A tryptophan in a surface loop, surrounded by acidic side chains, marks the site on this target, an EVE domain-containing protein from Fabeae. The binder was a helical miniprotein of 94 residues that met the site with its first and third helices. All structures were computer models, and every effect on binding was predicted from them rather than measured.

Target sequence: MGKEVKRFLLKTEPSEWSWEDQAANGGISKWDGVKNKQAQKYLKSMSINDLCFFYHSGTKARRIVGVVTVVKEWYTDEENDGGAVDVKAVGEMRRAVDLKEMKDLKDFVLLKQPRLSVVPVLDLIWDKICELGGGYYGDGNDDESNPND

Starting binder sequence: SMAEEIERLIRMIREAIEAVEEVLRESGLSEESRRALRDKVERLRRVLAELKEVRREFEERGASEELARRLRSLMAQYIAVKQDFREEMYRIRQ

Backbone model:
């Protein structure tokens, strides 16, 4: 069995950095500013090609809206106290998945550790969330690439 | 289309200005942070003004390679300011 793609969730306040911002201008951004030590450990554990749900936090609409992939592993910067990874937009969820739709998912770390801005997502939980949202653009199920259409 | 992209960026910039201004209305910010946030509003307003000129030229003459290059440059400027805003918010919350 080859190396498995790990799965995570990244929280962002959309007024500061939204999915629309992430997807603009080539779709690659630095993901920095994570201060919580446990969340930093998750960030440090990411490898290139790992997948992350992009989750809008805050008080308005709390929802998973898209998927990003890791394109640069953890690095530090002496000018800033902390480090980062770089992520690239993969695609928007076909339907955004509200937090209310995910409340009954057992072993969903976001529900157990709501203060963390970076959490792991078990494969089973990832699949269930994708089912709720109809998958995401770029997940290999796009009908436009089917020659029989 | 170019028209849709122009209107989307105008909306994004207006929303970004309002987000920064909302933070500026909070008490307790250091003068350094207030100055940094005011600079971001200034930059965003400048990008917005230039984008409105692009919109006017598009309405008069339609799409062109020059307008497309200008639009891409304004998008990049907007993104740079948004990344700086995100970083400033991390500093404020420390």
């Amino acid at each position: 069995m080859g190396k498995e793609v790990k799965r995570f969730l990244l929280k962002t306040e959309p007024s500061e950095w939204s999915w629309e911002d992430q997807a603009a201008n080539g779709g690659i951004s630095k993901w920095d500013g994570v201060k919580n030590k446990q969340a930093q450990k998750y960030l440090k554990s990411m490898s290139i090609n790992d997948l992350c749900f992009f989750y809008h936090s805050g008080t308005k609409a709390r929802r998973i809206v898209g998927v990003v992939t890791v394109v640069k592993e953890w690095y530090t910067d002496e000018e800033n106290d902390g480090g980062a990874v770089d992520v690239k937009a993969v695609g928007e969820m076909r339907r955004a998945v509200d937090l209310k739709e995910m409340k009954d998912l057992k072993d969903f770390v976001l529900l157990k550790q709501p203060r963390l801005s970076v959490v792991p997502v078990l494969d089973l939980i990832w699949d269930k969330i994708c089912e709720l949202g109809g998958g995401y653009y770029g997940d290999g199920n796009d009908d436009e690439s089917n020659p029989n259409d | 289309s170019m028209a849709e992209e122009i209107e989307r960026l105008i909306r994004m910039i207006r929303e970004a200005i309002e987000a920064v201004e909302e933070v500026l209305r909070e008490s307790g910010l250091s003068e350094e942070s207030r100055r940094a946030l005011r600079d971001k509003v200034e930059r965003l307003r400048r990008v917005l003004a230039e984008l409105k000129e692009v919109r006017r030229e598009f309405e008069e003459r339609g799409a062109s390679e020059e307008l497309a290059r200008r639009l891409r440059s304004l998008m990049a400027q907007y993104i740079a300011v948004k990344q700086d805003f995100r970083e400033e918010m991390y500093r404020i919350r420390q």

The starting design served as the running best until another improved on it, and each design was built on and compared with the running best of the moment.

The first design made the binder replacements R8N and K82F, which were predicted to diminish binding severely. R8, on the first helix, had formed a salt bridge with the target's E20. K82, on the third, had lain against the target's E16 and W17, hydrogen-bonded to the E16 backbone and paired with D21. The variant could not be placed reliably, plausibly because neither new side chain offered these acids a positive charge.

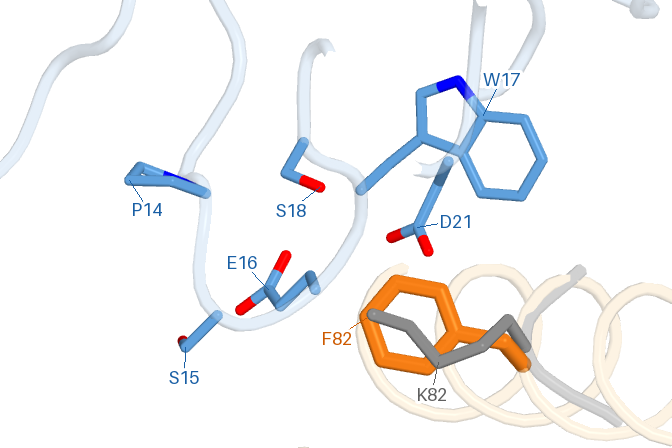
K82F, overlaid on the earlier pose near the target's E16, W17 and D21, with the old side chain gray, the new one orange and target residues blue. Throughout, dashed lines are the polar contacts of just the one model drawn; the text follows the consensus of the predictions, so the two can differ.

A19L with R93Q was predicted to be very damaging. A19 had only grazed the target's S15, while R93, near the end of the third helix, had formed a salt bridge with the target's E16. No dependable binding position emerged. Leucine may have crowded the first helix, or neutral glutamine may have held E16 poorly.

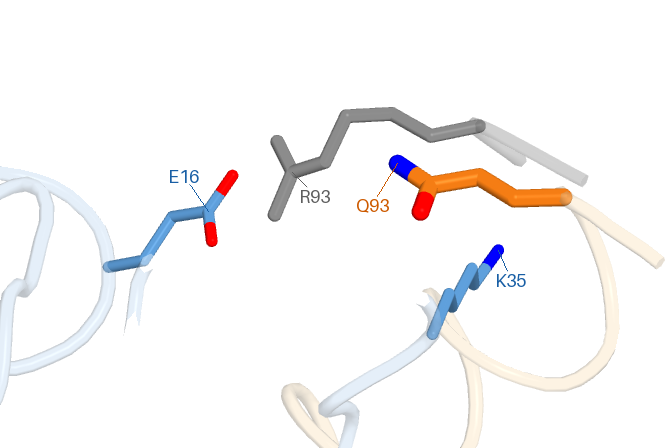
R93Q beside the target's E16 and K35.

A large predicted drop in binding followed M89H and Q94Y. Histidine kept methionine's contact with the target's E16 and added a hydrogen bond to it. The terminal tyrosine, however, left the target's K35, which the binder's Y90 now touched, and the binder's K82 lost its bond to the E16 backbone. The new hydrogen bond apparently did not make up for these changes.

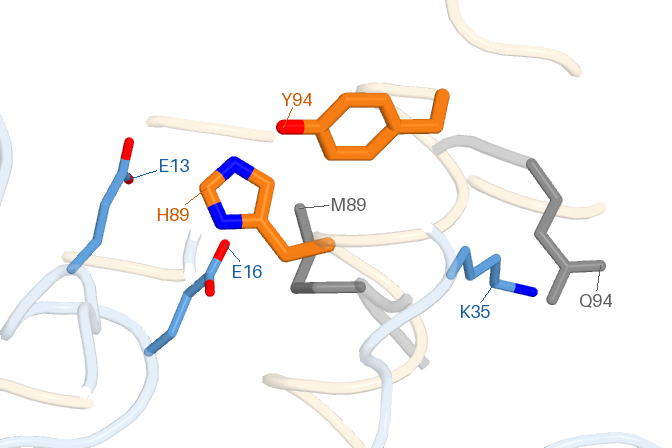
M89H and Q94Y near the target's E13, E16 and K35.

R11Q and R86H together were predicted to diminish binding greatly. Glutamine gave up R11's salt bridge with the target's E20. R86 had rested against the target's W17 and W31 and bonded to the K30 backbone, whereas the shorter histidine merely brushed E16 and D32. Both replacements removed reach and positive charge, which this acidic surface probably rewards.

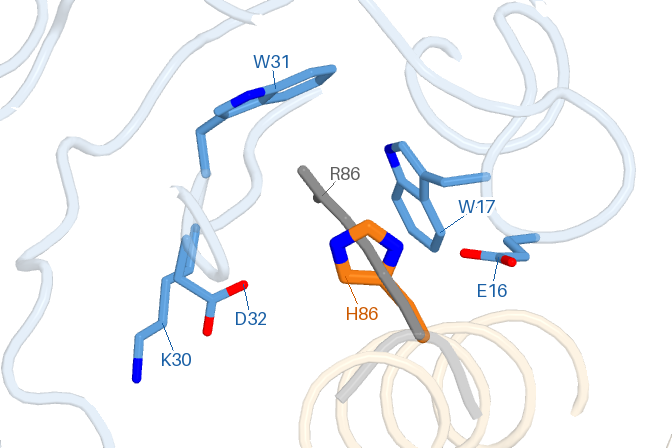
R86H among the target's W17, K30, W31 and D32.

The design carrying M89Q and Y90P was predicted to be highly damaging to binding. M89 had lain against the target's E16 and Y90 against its G33, but the variant found no trustworthy pose. Proline lacks the backbone NH that a helix needs, so it may have distorted the end of the third helix, although its effect was not separated from the glutamine's.

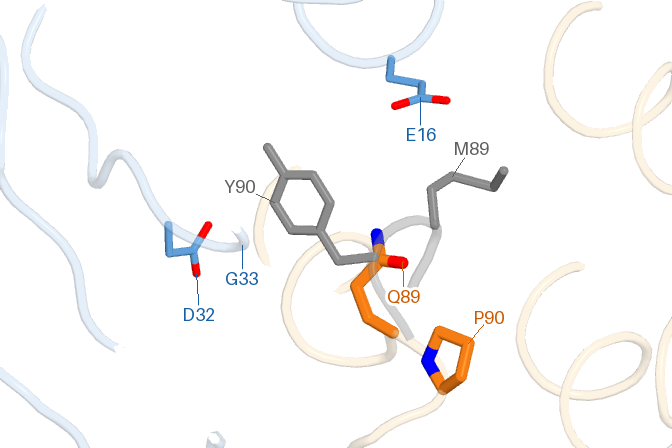
Y90P and M89Q, overlaid on the earlier pose near the target's E16, D32 and G33.

K52L and E87Q were predicted to boost binding, and both were carried into a new running best. Position 52, on the second helix, made no stable contact with the target before or after. E87 had placed a negative charge close to the target's D32, while glutamine sat lightly beside D32, G33 and N80. Relief of that repulsion was the likeliest explanation, though leucine might also have helped the binder's fold.

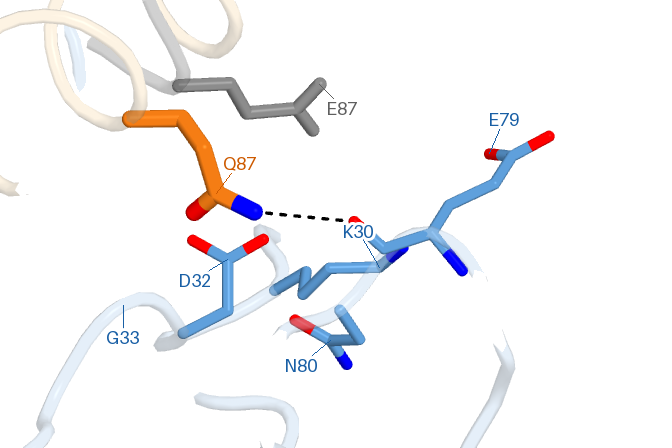
E87Q near the target's D32, G33 and N80.

Combining R86K with R93Y was predicted to diminish binding. In the running best, R86 formed a salt bridge with the target's D32, touched E16 and W17, and bonded to the K30 backbone. Lysine kept the salt bridge and the W17 contact but lost the rest, perhaps because it offers fewer hydrogen-bond donors. Tyrosine at 93 abandoned the salt bridge with the target's E16.

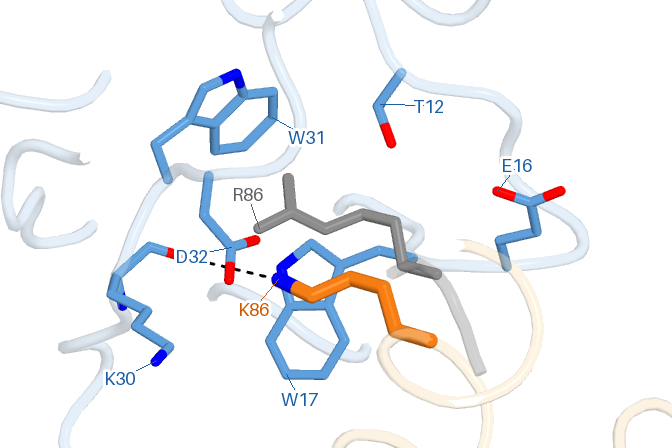
R86K among the target's E16, W17, K30 and D32.

For R72Q with Y78N, the prediction was a steep loss of binding. R72 had been in only glancing contact with the target's N25, but Y78, midway along the third helix, had both leaned on and hydrogen-bonded to the target's D21. The variant's placement was uncertain. Asparagine was probably too short to do tyrosine's job, making it the stronger suspect.

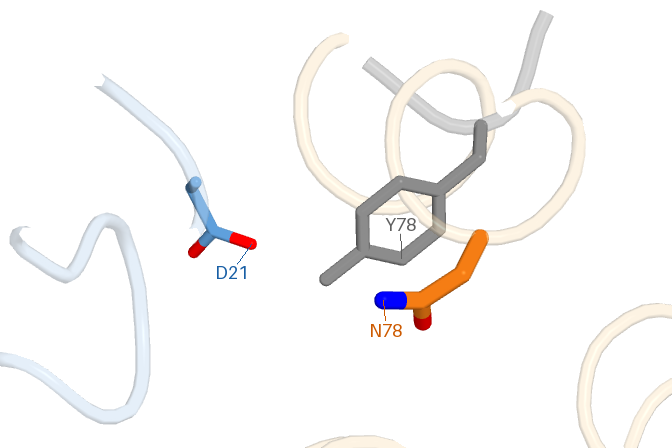
Y78N beside the target's D21.

The replacements I79Y and Q87T were predicted to be strongly damaging. I79 had nestled against the target's W17 and D21. Tyrosine touched D21, A24 and N25 but left W17, and the binder's M75 lost A24 and N25. Threonine hydrogen-bonded to the target's D32, and the binder's Y90 and R91 gained bonds too. The bulky ring may have disturbed a snug fit that these extra bonds could not replace.

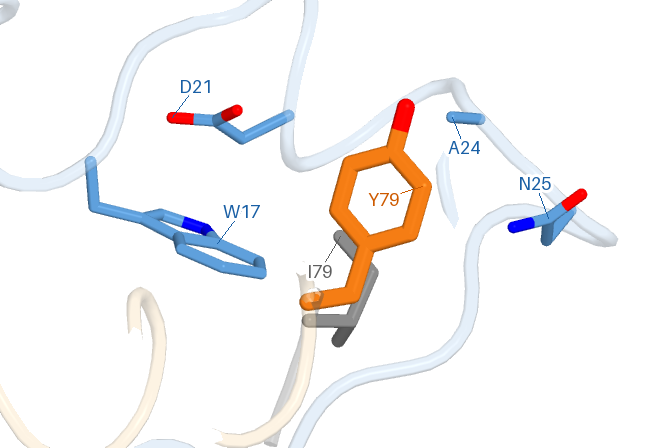
I79Y near the target's W17, D21, A24 and N25.

F85Y and Q87S were predicted to diminish binding sharply. F85 had rested against the target's E16, a contact that tyrosine failed to hold, while serine stayed loosely beside the target's D32 and N80. Farther away, the binder's R8 and Y78 lost their packing against E20 and D21, respectively. The added hydroxyl may have shifted the helix, though serine's share was unknown.

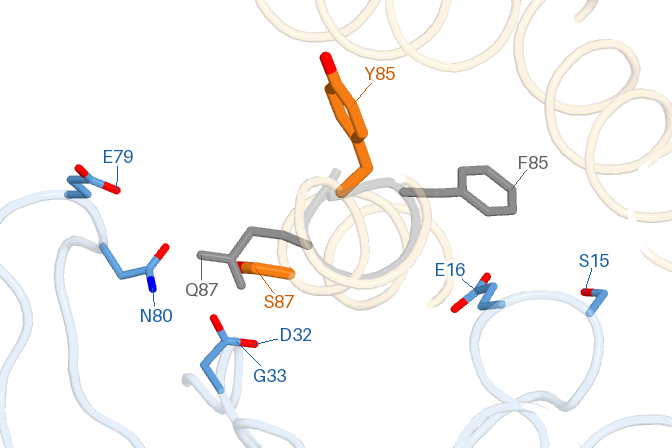
Q87S and F85Y near the target's S15, E16, D32 and N80.

Binding was predicted to fall a long way with A19V and M89Y. Valine made fuller contact with the target's S15 than alanine had, and tyrosine still lay against the target's E16. Despite small gains elsewhere, the binder's R8 and Y78 lost their packing, and K82 lost its bond to the E16 backbone. The larger side chains may have nudged the helices out of position.

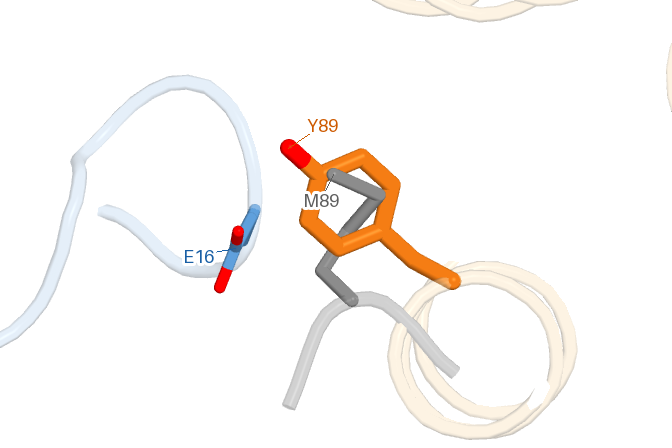
M89Y beside the target's E16.

R8E paired with A76D was predicted to be damaging. Aspartate gained a hydrogen bond to the target's N25, which alanine had only skimmed. Glutamate largely withdrew from the target's E20, where R8 had rested, and the binder's R11 lost its salt bridge to that residue. Adding negative charge opposite an acidic surface was a plausible cause.

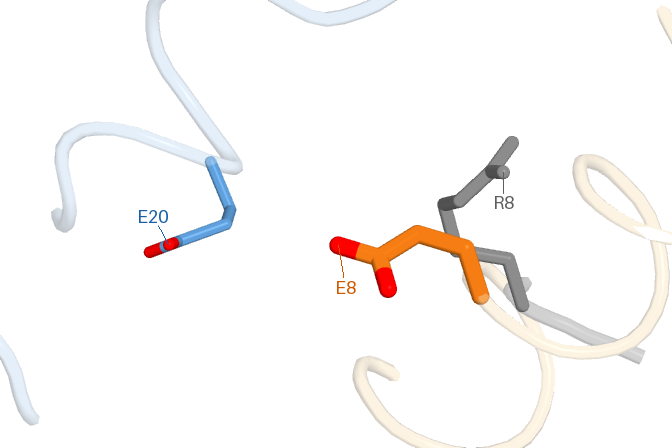
R8E beside the target's E20.

The design with M12Y and F85T brought a major predicted loss of binding. M12 had lain against the target's E20 and F85 against its E16, and the variant had no reliable placement. One side chain grew and the other shrank, so either crowding at the first helix or a gap at the third could have been responsible.

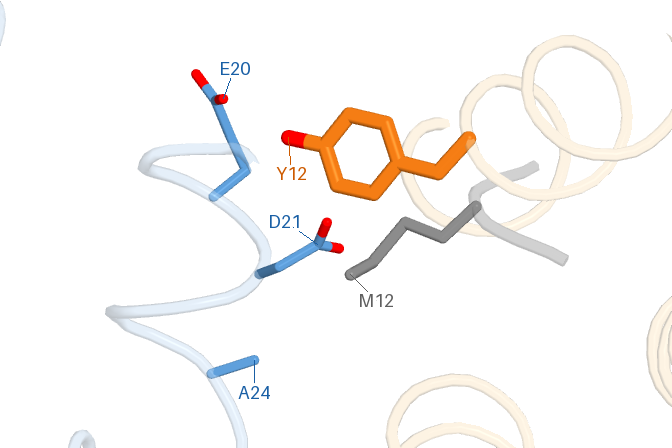
M12Y near the target's E20, D21 and A24.

R11Q, this time with K82L, was predicted to diminish binding drastically. The pair removed the charges that had formed salt bridges with the target's E20 and D21, and no credible pose remained. Leucine could mimic lysine's greasy stem beside the target's W17 but, like phenylalanine earlier, could not bond to D21 or the E16 backbone.

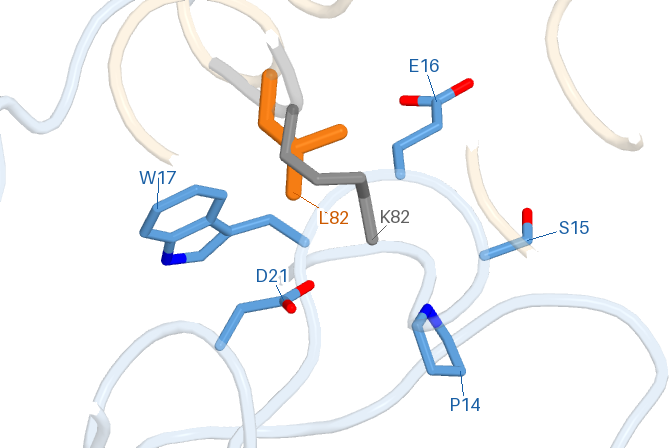
K82L among the target's E16, W17 and D21.

R72E and Q83K were predicted to be advantageous, and both joined the running best. Position 72 gave up its faint contact with the target's N25. Lysine stayed against the target's W17 but dropped glutamine's bond to the K30 backbone. The binder's I79 spread onto A24 and N25, while R8, M75 and K82 lost contacts and E15 came near the like-charged E20. These mixed changes did not clearly explain the gain, though a positive charge at 83 may have suited the acidic site.

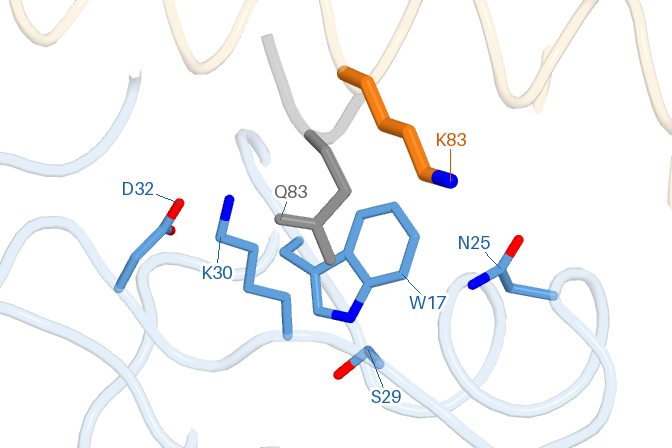
Q83K near the target's W17, N25, K30 and D32.

The pairing of V20I and Y90I was predicted to boost binding, making this design the running best. Position 20, on the first helix, stayed clear of the target. Y90 had hydrogen-bonded to the target's D32 and covered both D32 and G33, whereas isoleucine touched only G33. The binder's R86 left W17 and gained a bond to the D32 backbone. The smaller side chain may have made room for that arginine, or V20I may have improved internal packing.

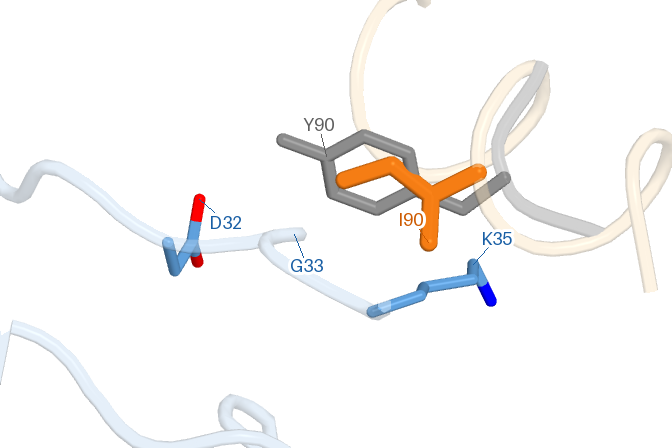
Y90I near the target's D32, G33 and K35.

R8Q and R86T were predicted to be severely damaging. Glutamine gained a hydrogen bond to the target's E20, and threonine lay against its E16 and W17, but R86's salt bridge and backbone bond to D32 vanished. The binder's K83 also traded a bond with N25 for one with the K30 backbone. Losing the hold on D32 seemed the more probable cause.

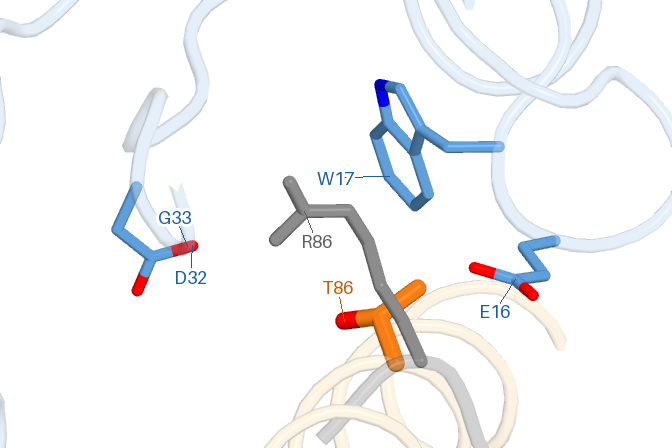
R86T among the target's E16, W17, D32 and G33.

F85Q with I90V was predicted to diminish binding considerably. Glutamine exchanged phenylalanine's packing against the target's E16 for a hydrogen bond to the S15 backbone, and the shorter valine only grazed G33. The binder's Q94 reached the target's K35, but R11 lost its salt bridge with E20. Reduced nonpolar contact at both positions may have loosened the fit.

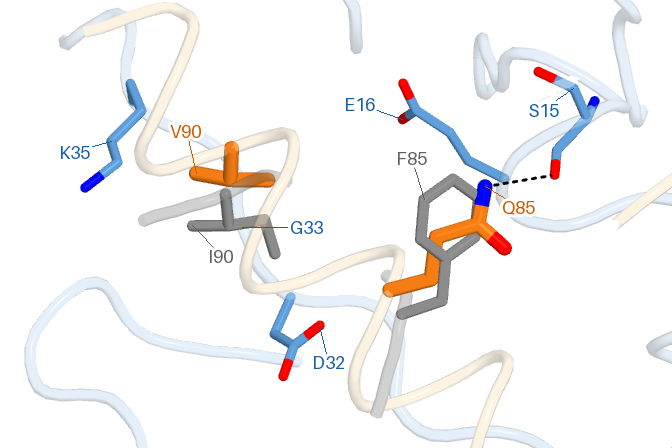
I90V and F85Q near the target's S15, E16, G33 and K35.

The best design overall carried V20I, K52L, R72E, Q83K, E87Q and Y90I. It was predicted to bind far better than the starting design, with a confidently modelled interface.

Final binder sequence: SMAEEIERLIRMIREAIEAIEEVLRESGLSEESRRALRDKVERLRRVLAELLEVRREFEERGASEELARRLESLMAQYIAVKKDFRQEMIRIRQ

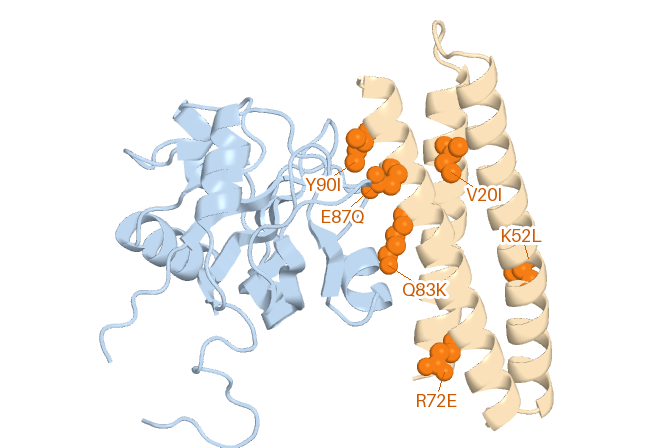
The final complex, with the target pale blue, the binder pale orange and side chains that differ from the start shown as orange spheres.

Because replacements always came in pairs, preferences at single positions remained inferences. The predictions favored long, positively charged binder side chains opposite the target's acids: R11 for E20, K82 for D21, R86 for D32 and R93 for E16. Neutral glutamine at 87, which hydrogen-bonded to D32 in the final model, was preferred to glutamate. Around the target's W17, they favored a compact isoleucine at 79 and lysines at 82 and 83, with Y78 bonding to neighboring D21. Nonpolar side chains of the right size completed the fit, with M12 against the target's E20, M75 against A24, F85 and M89 against E16, and I90 against G33.

The predictions weighed against removing the salt-bridging charges, placing acids at binder positions 8 or 87, putting proline in the third helix, and introducing tyrosine at 12, 79, 85 or 89. They did not favor new hydrogen bonds that came at the expense of existing packing or charge pairs.